Biochemist: The target is an aminotransferase class I/class II large domain-containing protein from Actinomycetes, and the binder is a nanobody.

Target sequence: MDAGAVRAAADRVRASGRRPRALYVVPDFANPSGTSMPLSARHELLAAAVEQDLYVLEDNPYGLFARTAQRVPTLKRLDEHRRVVYLGSFAKTCFPGARVGYAIADQPVVAPDGSVTLLADQLSKIKSMTTVNTSPLAQAVVGGMLVTYGCRLRVLNEERIRRYRERLDALLAALGRCFGGDPGYVWNVPGGGFFLVLTVPFVADEAALTRSARDHGVLWTPMSYFYAGAGGDRQIRLSCSYLEVDEIDEGVRRLRGFTRDA

Starting nanobody: QVQLQESGGGLVQPGGSLRLSCAASGFTFSRSPMSWVRQAPGEGREWVSVILPGGQPLYYVDSVKGRFTIARDNVKNTLYLLMDSLKSDDTAVYYCAKIPSMILKSGPRVWGQGTQVTVSS

Computed backbone of the complex, before any changes:
């Protein structure tokens, strides 16, 4: 989401008689496109958040899974106005079954009695009043892992990061082999994560998905599912999560077979 | 965090009916193809049925065609299996499962704890 889109969305919310309070963003390797915000766009987004008086909810589920060592700082790291609440999860990084996440929310909050606390403290209080489903054992396991590795998630997840990089590389290589030189098929090359978008010369709707699955044993996601209105009619999201390299290669070969029948 | 919780199993006489439910959370249910898988005593896992995100049933194993109906409610994030005309051969633990991308024949990697269905006279 760029700064112009933020302004337009905020204006639309105000026109509906509501007050925009926050925006949600995934700056790195976002589902569905696999795209990342460049540094300049991050600065522009933060400036727009100040201009529009918005909090920014930064979610980063894929950020550790880069294909290269090149990294763009998080919105939270760039934030000079304490606008960003950073949302993290250990589900994809430390311990998938743990259901443990965290928030970094250093905004000051003035209580009715005049005392000042952090937004993180208020979020912790609200969580404790709703449902208590965070396992103390799971928290202790995640905590022990963090202490053991000095809070260095990249070190803790080195094997997992390498494995997912190999999967995304395999997907890109298979697309090159199966669709290279065919101008009707164009795809982006994400810098990391689990997703990319293939543009196709046919309408990629549920009917096409049904034929793909029934006749060719291959699944994909219509990009139109990610639009509130029109959009994405000739695009599909491909995901390499949960697949080994040989399964990814087979999947792309099946996709090519389907596209010959489309 | 993906969570899948099955319910609705039980003991039923042959010819009876059951409705299984699966509550889903931790992922975008409405954009994911879903499935039911069963495992009979001493057997491997068997795909029972598959449903596409838009609600189109894609697959039923031959032994259940015409008797079982897969359905989903994308507002409630719930997957269903309506089982009619149950036979003793349908006795199994039934699992709700999320299908991995790209390859239909690969087994699911994410499923719930299961719900027991026992068909006995």
């Amino acid at each position: 989401m760029d700064a112009g889109a933020v302004r337009a969305a905020a204006d639309r919310v105000r026109a509906s008689g509501r007050r925009p309070r926050a925006l949600y963003v995934v700056p790195d390797f976002a589902n569905p496109s696999g795209t990342s915000m460049p540094l300049s766009a991050r600065h522009e987004l933060l400036a727009a958040a100040v201009e529009q008086d918005l909090y920014v909810l930064e979610d980063n589920p894929y950020g550790l899974f880069a294909r290269t060592a090149q990294r763009v700082p998080t919105l939270k790291r760039l934030d000079e106005h304490r606008r960003v609440v950073y949302l993290g999860s250990f589900a994809k990084t430390c311990f998938p079954g743990a259901r443990v996440g965290y928030a970094i929310a250093d905004q000051p909050v003035v209580a009715p009695d005049g005392s000042v606390t952090l937004l993180a403290d208020q979020l912790s209080k609200i969580k404790s009043m709703t449902t208590v489903n965070t396992s103390p054992l799971a928290q202790a396991v995640v905590g022990g892992m963090l202490v053991t590795y000095g809070c260095r998630l990249r070190v803790l997840n080195e094997e997992r990061i390498r494995r997912y990089r190999e999967r995304l590389d395999a997907l890109l290589a298979a697309l090159g082999r199966c669709f290279g030189g065919d101008p009707g098929y164009v795809w982006n090359v994400p810098g990391g994560g689990f997703f990319l978008v293939l543009t196709v010369p046919f309408v990629a709707d549920e009917a096409a998905l049904t034929r793909s699955a029934r006749d060719h044993g291959v699944l994909w996601t219509p990009m139109s599912y990610f639009y509130a209105g029109a959009g994405g009619d000739r695009q599909i999201r491909l995901s390499c999560s949960y697949l080994e390299v040989d399964e990814i290669d087979e999947g792309v070969r099946r996709l090519r077979g389907f596209t010959r029948d489309a | 965090q993906v969570q899948l919780q099955e319910s609705g199993g039980g003991l039923v006489q042959p010819g009876g009916s059951l409705r299984l439910s699966c509550a889903a959370s931790g992922f975008t249910f409405s954009r994911s193809p879903m499935s039911w898988v069963r495992q009979a005593p001493g057997e491997g896992r068997e795909w029972v049925s598959v449903i596409l995100p838009g609600g189109q049933p894609l697959y039923y194993v031959d032994s259940v065609k015409g008797r079982f109906t897969i359905a989903r409610d994308n507002v409630k994030n719930t997957l269903y299996l309506l089982m009619d005309s149950l036979k003793s051969d349908d006795t199994a633990v039934y699992y709700c499962a999320k299908i991995p991308s790209m390859i239909l024949k690969s087994g699911p990697r994410v499923w719930g704890q299961g719900t027991q269905v026992t068909v006995s006279s």

Numbering runs sequentially along each chain, rather than following an antibody scheme. How does the starting design sit?

Structural biologist: Mainly through CDR2 and CDR3. In CDR2, the Gly54 backbone hydrogen-bonds to target Glu206, while Leu52 and Leu58 lie along the helix carrying target Thr210, Ala213 and Arg214. In CDR3, Met102 and Leu104 make backbone-to-backbone hydrogen bonds with target Leu219 and Gly217, respectively, and the Met102 and Ile103 side chains settle around target Gly251. Arg31 of CDR1 rests against target Tyr225 and Phe226. All the structures and binding outcomes here come from computation, not experiment.

Biochemist: What does Q56T, in CDR2, do in the first round?

Structural biologist: It is predicted to bind far better and becomes the running best. Gln56 only grazes target Thr210 and Arg214. Thr56 instead sits against target Glu206, hydrogen-bonding to it through both backbone and side chain, and binder Leu52 now touches that glutamate too. A hydroxyl held close to the backbone probably suits this carboxylate better than a long, flexible amide, outweighing lost contacts with target Arg99 and Tyr242 from binder Gln3 and Val110.

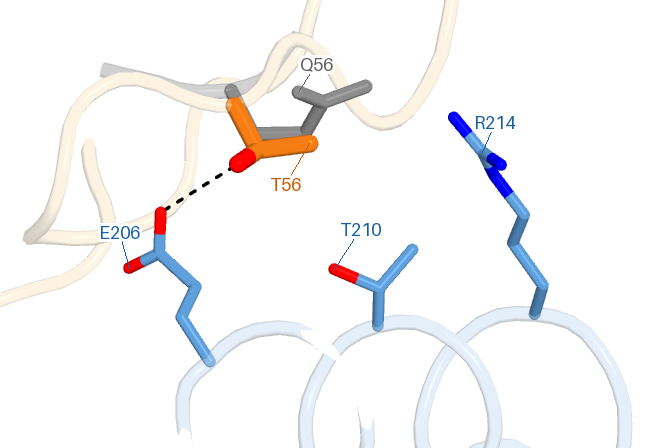
Q56T, with the old side chain in gray, the new one in orange, and target Glu206, Thr210 and Arg214 in blue. In every panel, a dashed line is a polar contact in that particular model; the text follows the consensus of the predictions, so the two can differ.

Biochemist: What about L58Y, an aromatic ring further along that loop?

Structural biologist: That scores below the running best, so leucine stays. Tyrosine keeps the contacts with target Ala213 and Arg214 and also reaches Leu219. However, binder Leu104 loses its own contact with target Leu219, and Thr56 loses its side-chain hydrogen bond to target Glu206. The larger ring seems to fit at the expense of other interactions.

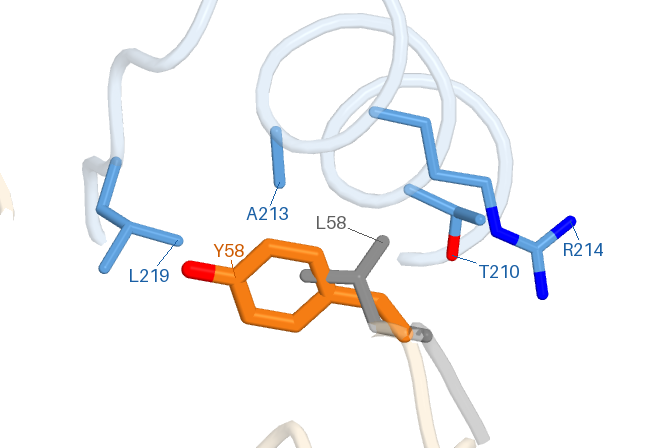
L58Y beside target Ala213, Arg214 and Leu219.

Biochemist: And I103H, in CDR3?

Structural biologist: It is predicted to be tolerated, with no real gain, and is not carried forward. Both residues lie against target Glu247 and Glu250, with histidine trading Gly251 for Leu243. Binder Met102 picks up target Leu238 and Ile248, while Arg109 loses a hydrogen bond to the backbone of target Tyr242. These exchanges may simply cancel.

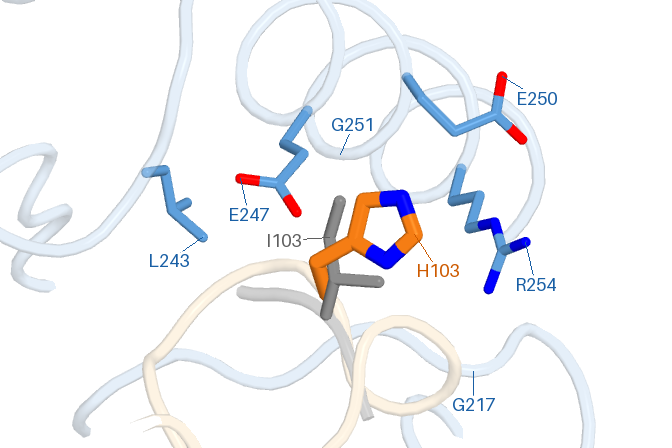
I103H with target Leu243, Glu247, Glu250 and Gly251.

Biochemist: How does P57R fare, back in CDR2?

Structural biologist: It is computed to be strongly unfavorable, and proline remains. The Pro57 backbone accepts a hydrogen bond from target Arg214. The variant has no reliable placement on the target, so its contacts cannot be read. Plausibly proline holds the loop in shape, whereas arginine loosens it and brings a positive charge toward another.

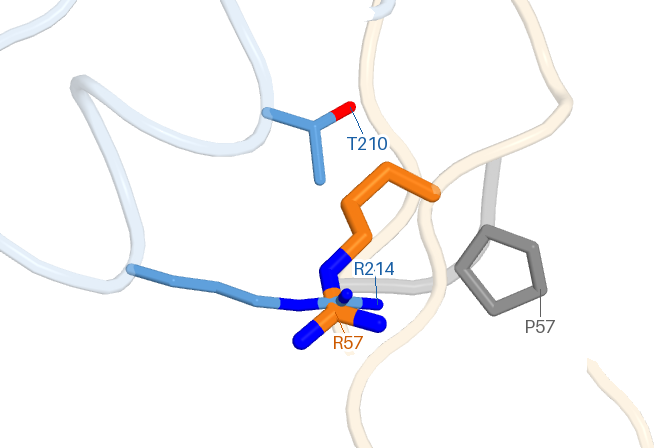
P57R near target Thr210 and Arg214, with the variant laid onto the earlier design's pose.

Biochemist: L52V shortens a CDR2 side chain by one carbon. What follows?

Structural biologist: It is expected to reduce affinity sharply, so Leu52 is kept. Leucine spans target Glu206, Leu209 and Thr210, and with valine the prediction settles on no dependable pose. Valine is still hydrophobic, but it branches next to the backbone and may lack the reach to cover this helix face.

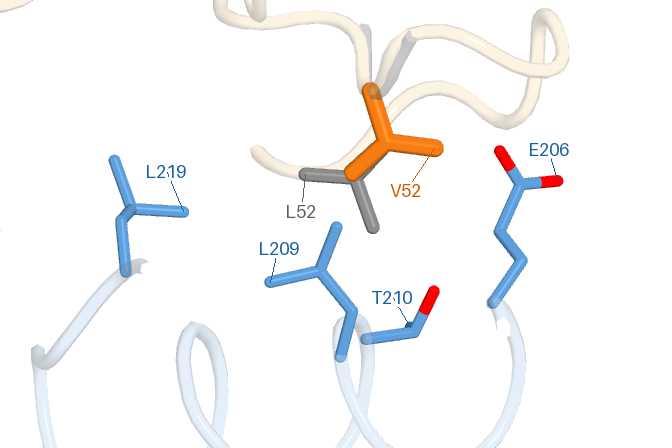
L52V with target Glu206, Leu209 and Thr210.

Biochemist: What happens with S106D, in CDR3?

Structural biologist: It scores about level with the running best, which stays as it is. Ser106 hydrogen-bonds to target Glu247, while aspartate, normally unable to donate such a bond, makes no lasting contact. That suggests the serine's bond contributes little in this design.

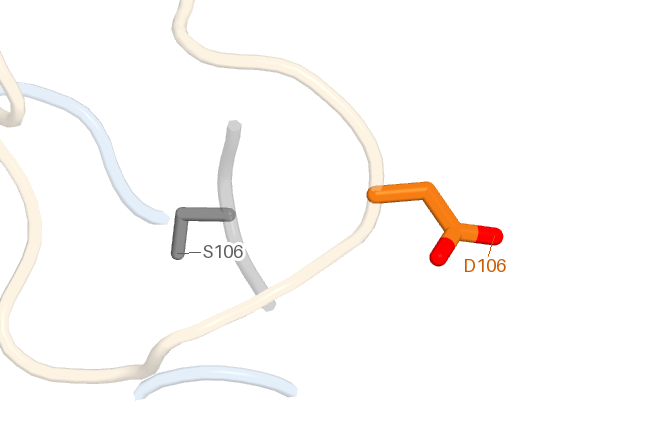
S106D, with the old binder laid onto the new pose and no target residue near enough to draw.

Biochemist: And an aspartate earlier in that loop, P100D?

Structural biologist: That is predicted to be advantageous, and it joins Thr56 in the running best. Pro100 only brushes target Leu219 and Tyr242, whereas Asp100 rests against Tyr242. Binder Lys105 also gains a salt bridge with target Glu247. The aspartate forms no salt bridge with the target itself, so part of the benefit may come from letting the loop adjust once proline's constraint is gone.

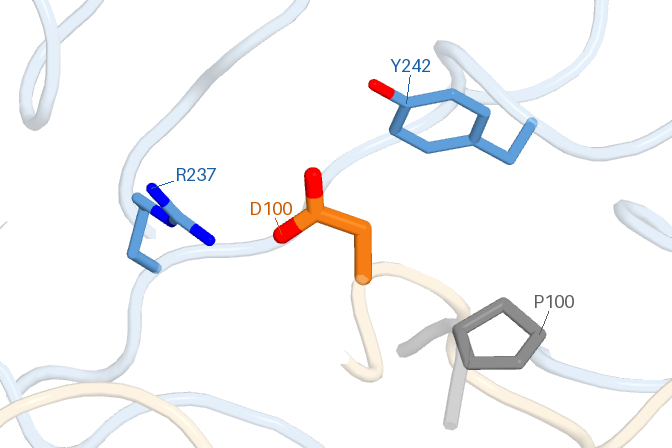
P100D beside target Arg237 and Tyr242.

Biochemist: M102L exchanges one hydrophobic CDR3 residue for another. How does it compare?

Structural biologist: It is predicted to bind worse, so methionine stays. Both keep the backbone hydrogen bond with target Leu219 and touch Leu243. Leucine gains target Val218 but gives up Ile248 and Gly251. Methionine's longer, unbranched chain probably threads further into this nonpolar patch.

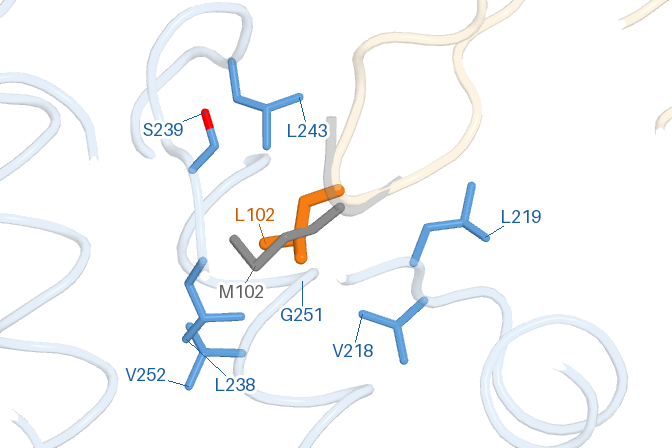
M102L among target Val218, Leu219, Leu243 and Gly251.

Biochemist: What about R109N, toward the end of CDR3?

Structural biologist: The substitution is computed to be neutral and is not adopted. Arg109 lies against target Tyr242 and hydrogen-bonds to its backbone, while the shorter asparagine holds no steady contact. Those interactions appear dispensable, perhaps because pinning down a flexible arginine costs about as much as it returns.

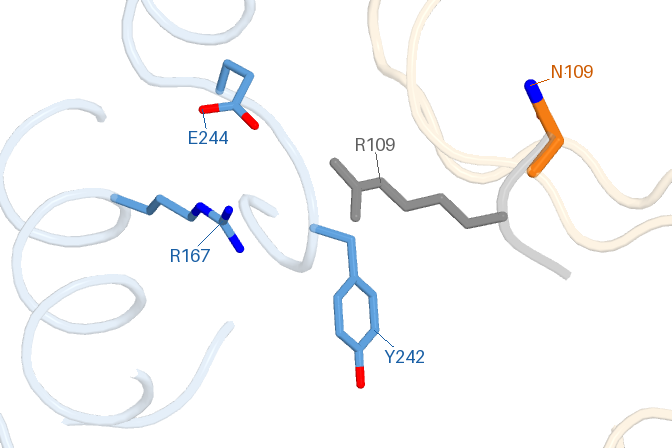
R109N with target Arg167, Tyr242 and Glu244.

Biochemist: The next round pairs S101V with M102V in CDR3. What is the result?

Structural biologist: Together they are predicted to be severely damaging, and neither is kept. In the running best, Ser101 and Met102 both touch target Leu243, and the methionine extends to target Ile248 and Gly251. The variant cannot be placed with confidence. Adjacent valines might restrict the backbone while sacrificing that reach, but their effects cannot be separated.

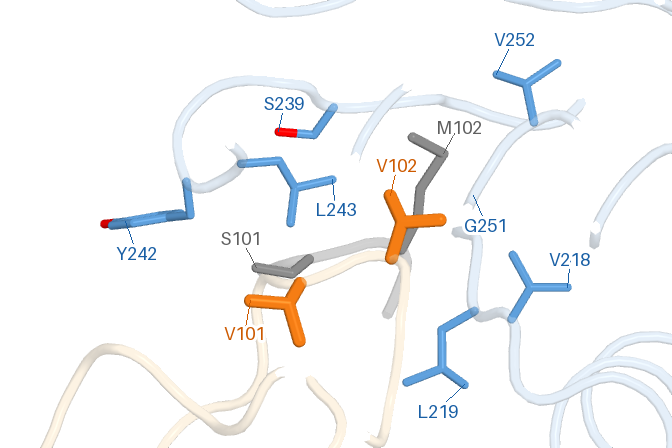
S101V and M102V with target Leu219, Tyr242, Leu243 and Gly251.

Biochemist: T56K and I103R add a positive charge to each of the two loops. How do they do?

Structural biologist: The pair scores far below the running best and is dropped. It replaces the threonine that hydrogen-bonds to target Glu206 and the isoleucine now lying against target Glu247 and Arg254, and no trustworthy pose emerges. Nearby glutamates do not guarantee that long cationic side chains will fit. Lysine may miss threonine's close geometry, or arginine may be repelled by target Arg254; either or both could be responsible.

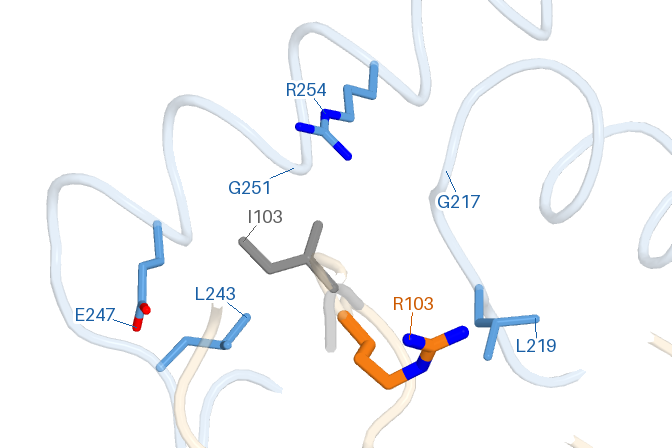
I103R with target Glu247, Gly251 and Arg254.

Biochemist: And I103L together with S106N, both in CDR3?

Structural biologist: They are expected to enhance affinity, and both enter the running best. Leu103 keeps target Glu247 and exchanges Arg254 for Glu250 and Gly251. Ser106 has no stable contact by this stage, whereas Asn106 hydrogen-bonds to target Glu247. Backbone hydrogen bonds also form from binder Gly55 and Thr56 to target Glu206, and from Leu104 to target Gly217, although Lys105 loses its salt bridge to target Glu247. Both loops seem better seated, but neither substitution can take the credit alone.

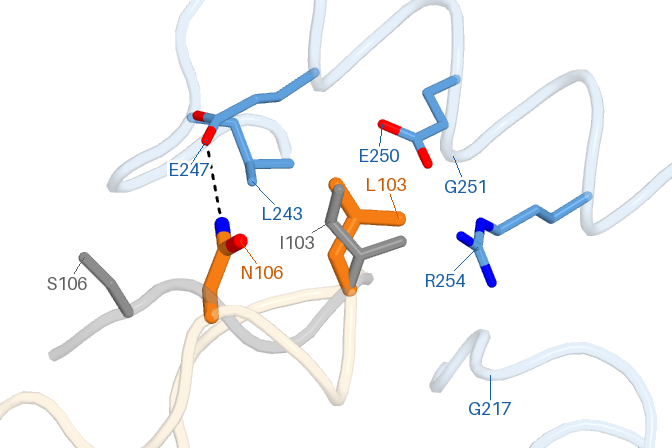
I103L and S106N with target Gly217, Glu247, Glu250 and Gly251.

Biochemist: What comes of M102I with K105A, in the same loop?

Structural biologist: That variant is predicted to bind far worse and is set aside. Ile102 retains the backbone bond to target Leu219 and the contacts with Leu243 and Gly251, but loses Val218, which methionine now touches. Ala105 gives up the salt bridge that lysine now makes with target Glu250, while also removing a like charge near target Arg254. Poorer packing and the missing ion pair could both contribute.

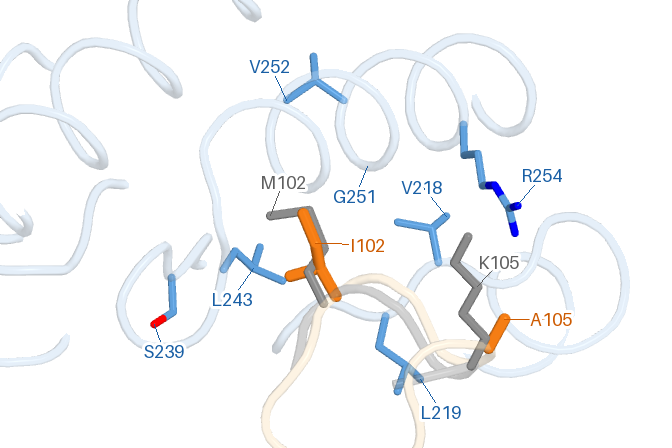
M102I and K105A with target Val218, Leu243, Gly251 and Arg254.

Biochemist: How about G54S in CDR2 combined with S101F in CDR3?

Structural biologist: The combination is computed to be highly unfavorable, so the running best stands. Ser54 keeps glycine's backbone bond to target Glu206 and adds one from its hydroxyl. Where Ser101 only skims target Leu219 and Leu243, Phe101 meets target Val218, Leu238, Ser239, Leu243 and Gly251. Those gains do not explain the result. Elsewhere, binder Ile99 and Leu104 gain packing, but Gly55 and Thr56 lose their backbone bonds to target Glu206, and Arg31 leaves target Phe226. The added bulk may shift the binder, though which substitution matters is unresolved.

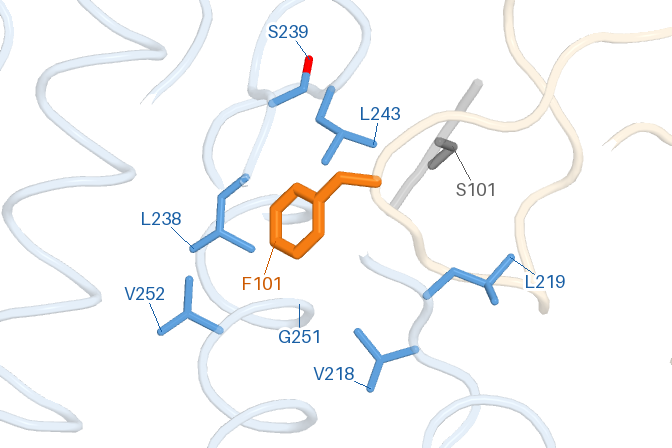
S101F among target Val218, Leu238, Ser239, Leu243 and Gly251.

Biochemist: M102G removes that CDR3 side chain altogether. What does it do?

Structural biologist: It is expected to reduce affinity, and Met102 is retained. The backbone bond to target Leu219 survives, but the packing against Val218, Leu243 and Gly251 disappears, and binder Leu104 loses touch with target Leu219. New contacts from Leu58 to target Thr210 and Arg214 apparently do not compensate. As with leucine, this suggests that the backbone bond cannot stand in for methionine's fit.

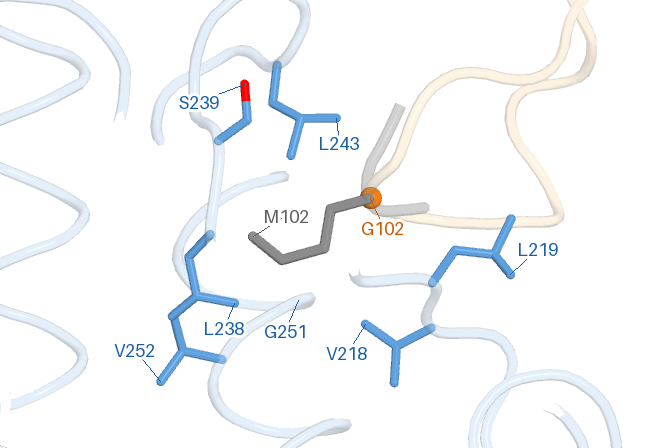
M102G with target Val218, Leu219, Leu243 and Gly251.

Biochemist: And L58D, in CDR2?

Structural biologist: It is predicted to be very damaging and is not taken up. Leu58 lies against target Ala213 and Arg214, and the aspartate variant finds no convincing pose. An arginine has a hydrocarbon stem as well as a charge, and leucine may be using that surface. Taken with tyrosine, this points to a preference for a medium-sized nonpolar side chain.

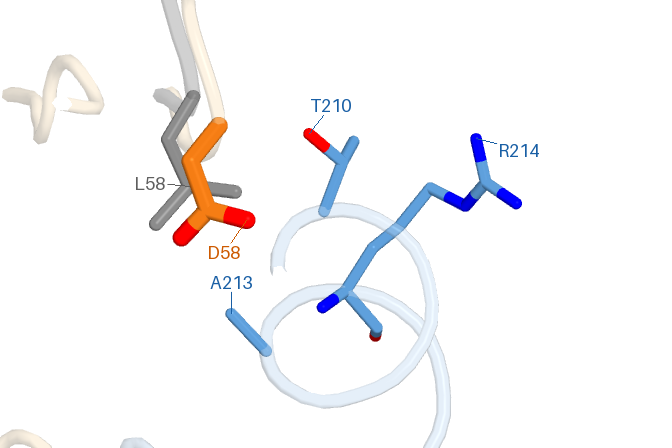
L58D beside target Thr210, Ala213 and Arg214.

Biochemist: What does K105R change in CDR3?

Structural biologist: Predicted binding is essentially unchanged, so lysine stays. Either residue forms a salt bridge with target Glu250 while sitting near the positive charge of target Arg254. The balance of attraction and repulsion is presumably similar.

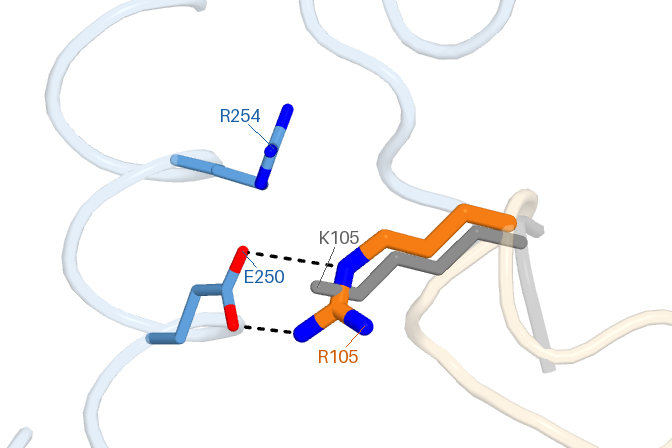
K105R with target Glu250 and Arg254.

Biochemist: Which design ranks highest overall?

Structural biologist: The one carrying Q56T, P100D, I103L and S106N. It is predicted to bind far better than the start, with a confidently modelled interface.

Its sequence: QVQLQESGGGLVQPGGSLRLSCAASGFTFSRSPMSWVRQAPGEGREWVSVILPGGTPLYYVDSVKGRFTIARDNVKNTLYLLMDSLKSDDTAVYYCAKIDSMLLKNGPRVWGQGTQVTVSS

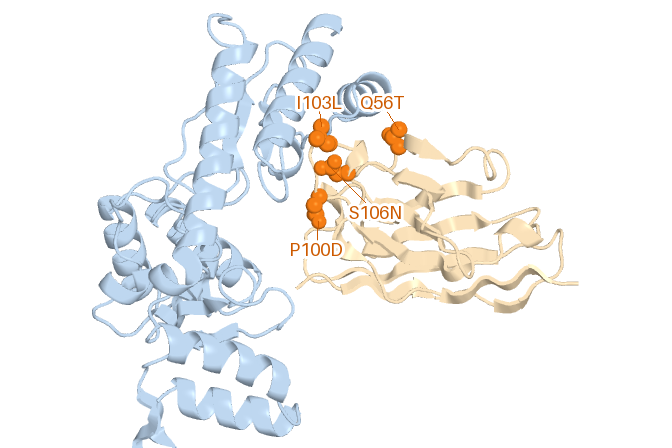
The whole final complex, with the target in pale blue, the binder in pale orange and the side chains that differ from the start as orange spheres.

Biochemist: So what does this target want from a binder?

Structural biologist: In CDR2, the predictions favor hydrogen bonds gathered around target Glu206, from the backbone of binder residues 54 to 56 and the Thr56 hydroxyl. Around them, they favor leucines at 52 and 58 against the target helix, and proline at 57.

In CDR3, they favor backbone pairing with target Gly217 and Leu219, a long, flexible methionine at 102 reaching target Leu243 and Gly251, and aspartate over proline at 100. Leu103 and Asn106 are favored as a pair beside target Glu247. Binder position 105 accepts lysine or arginine, and 103, 106 and 109 each tolerate the single substitution tried there.

The predictions argue against shortening binder Leu52 or Met102, putting arginine at 57, or placing aspartate or tyrosine at 58. Long positive residues at 56 and 103, and added bulk at 54 and 101, are disfavored as pairs. Extra contacts seem to help only when the hydrogen bonds to target Glu206 and the packing of binder Met102 are largely preserved.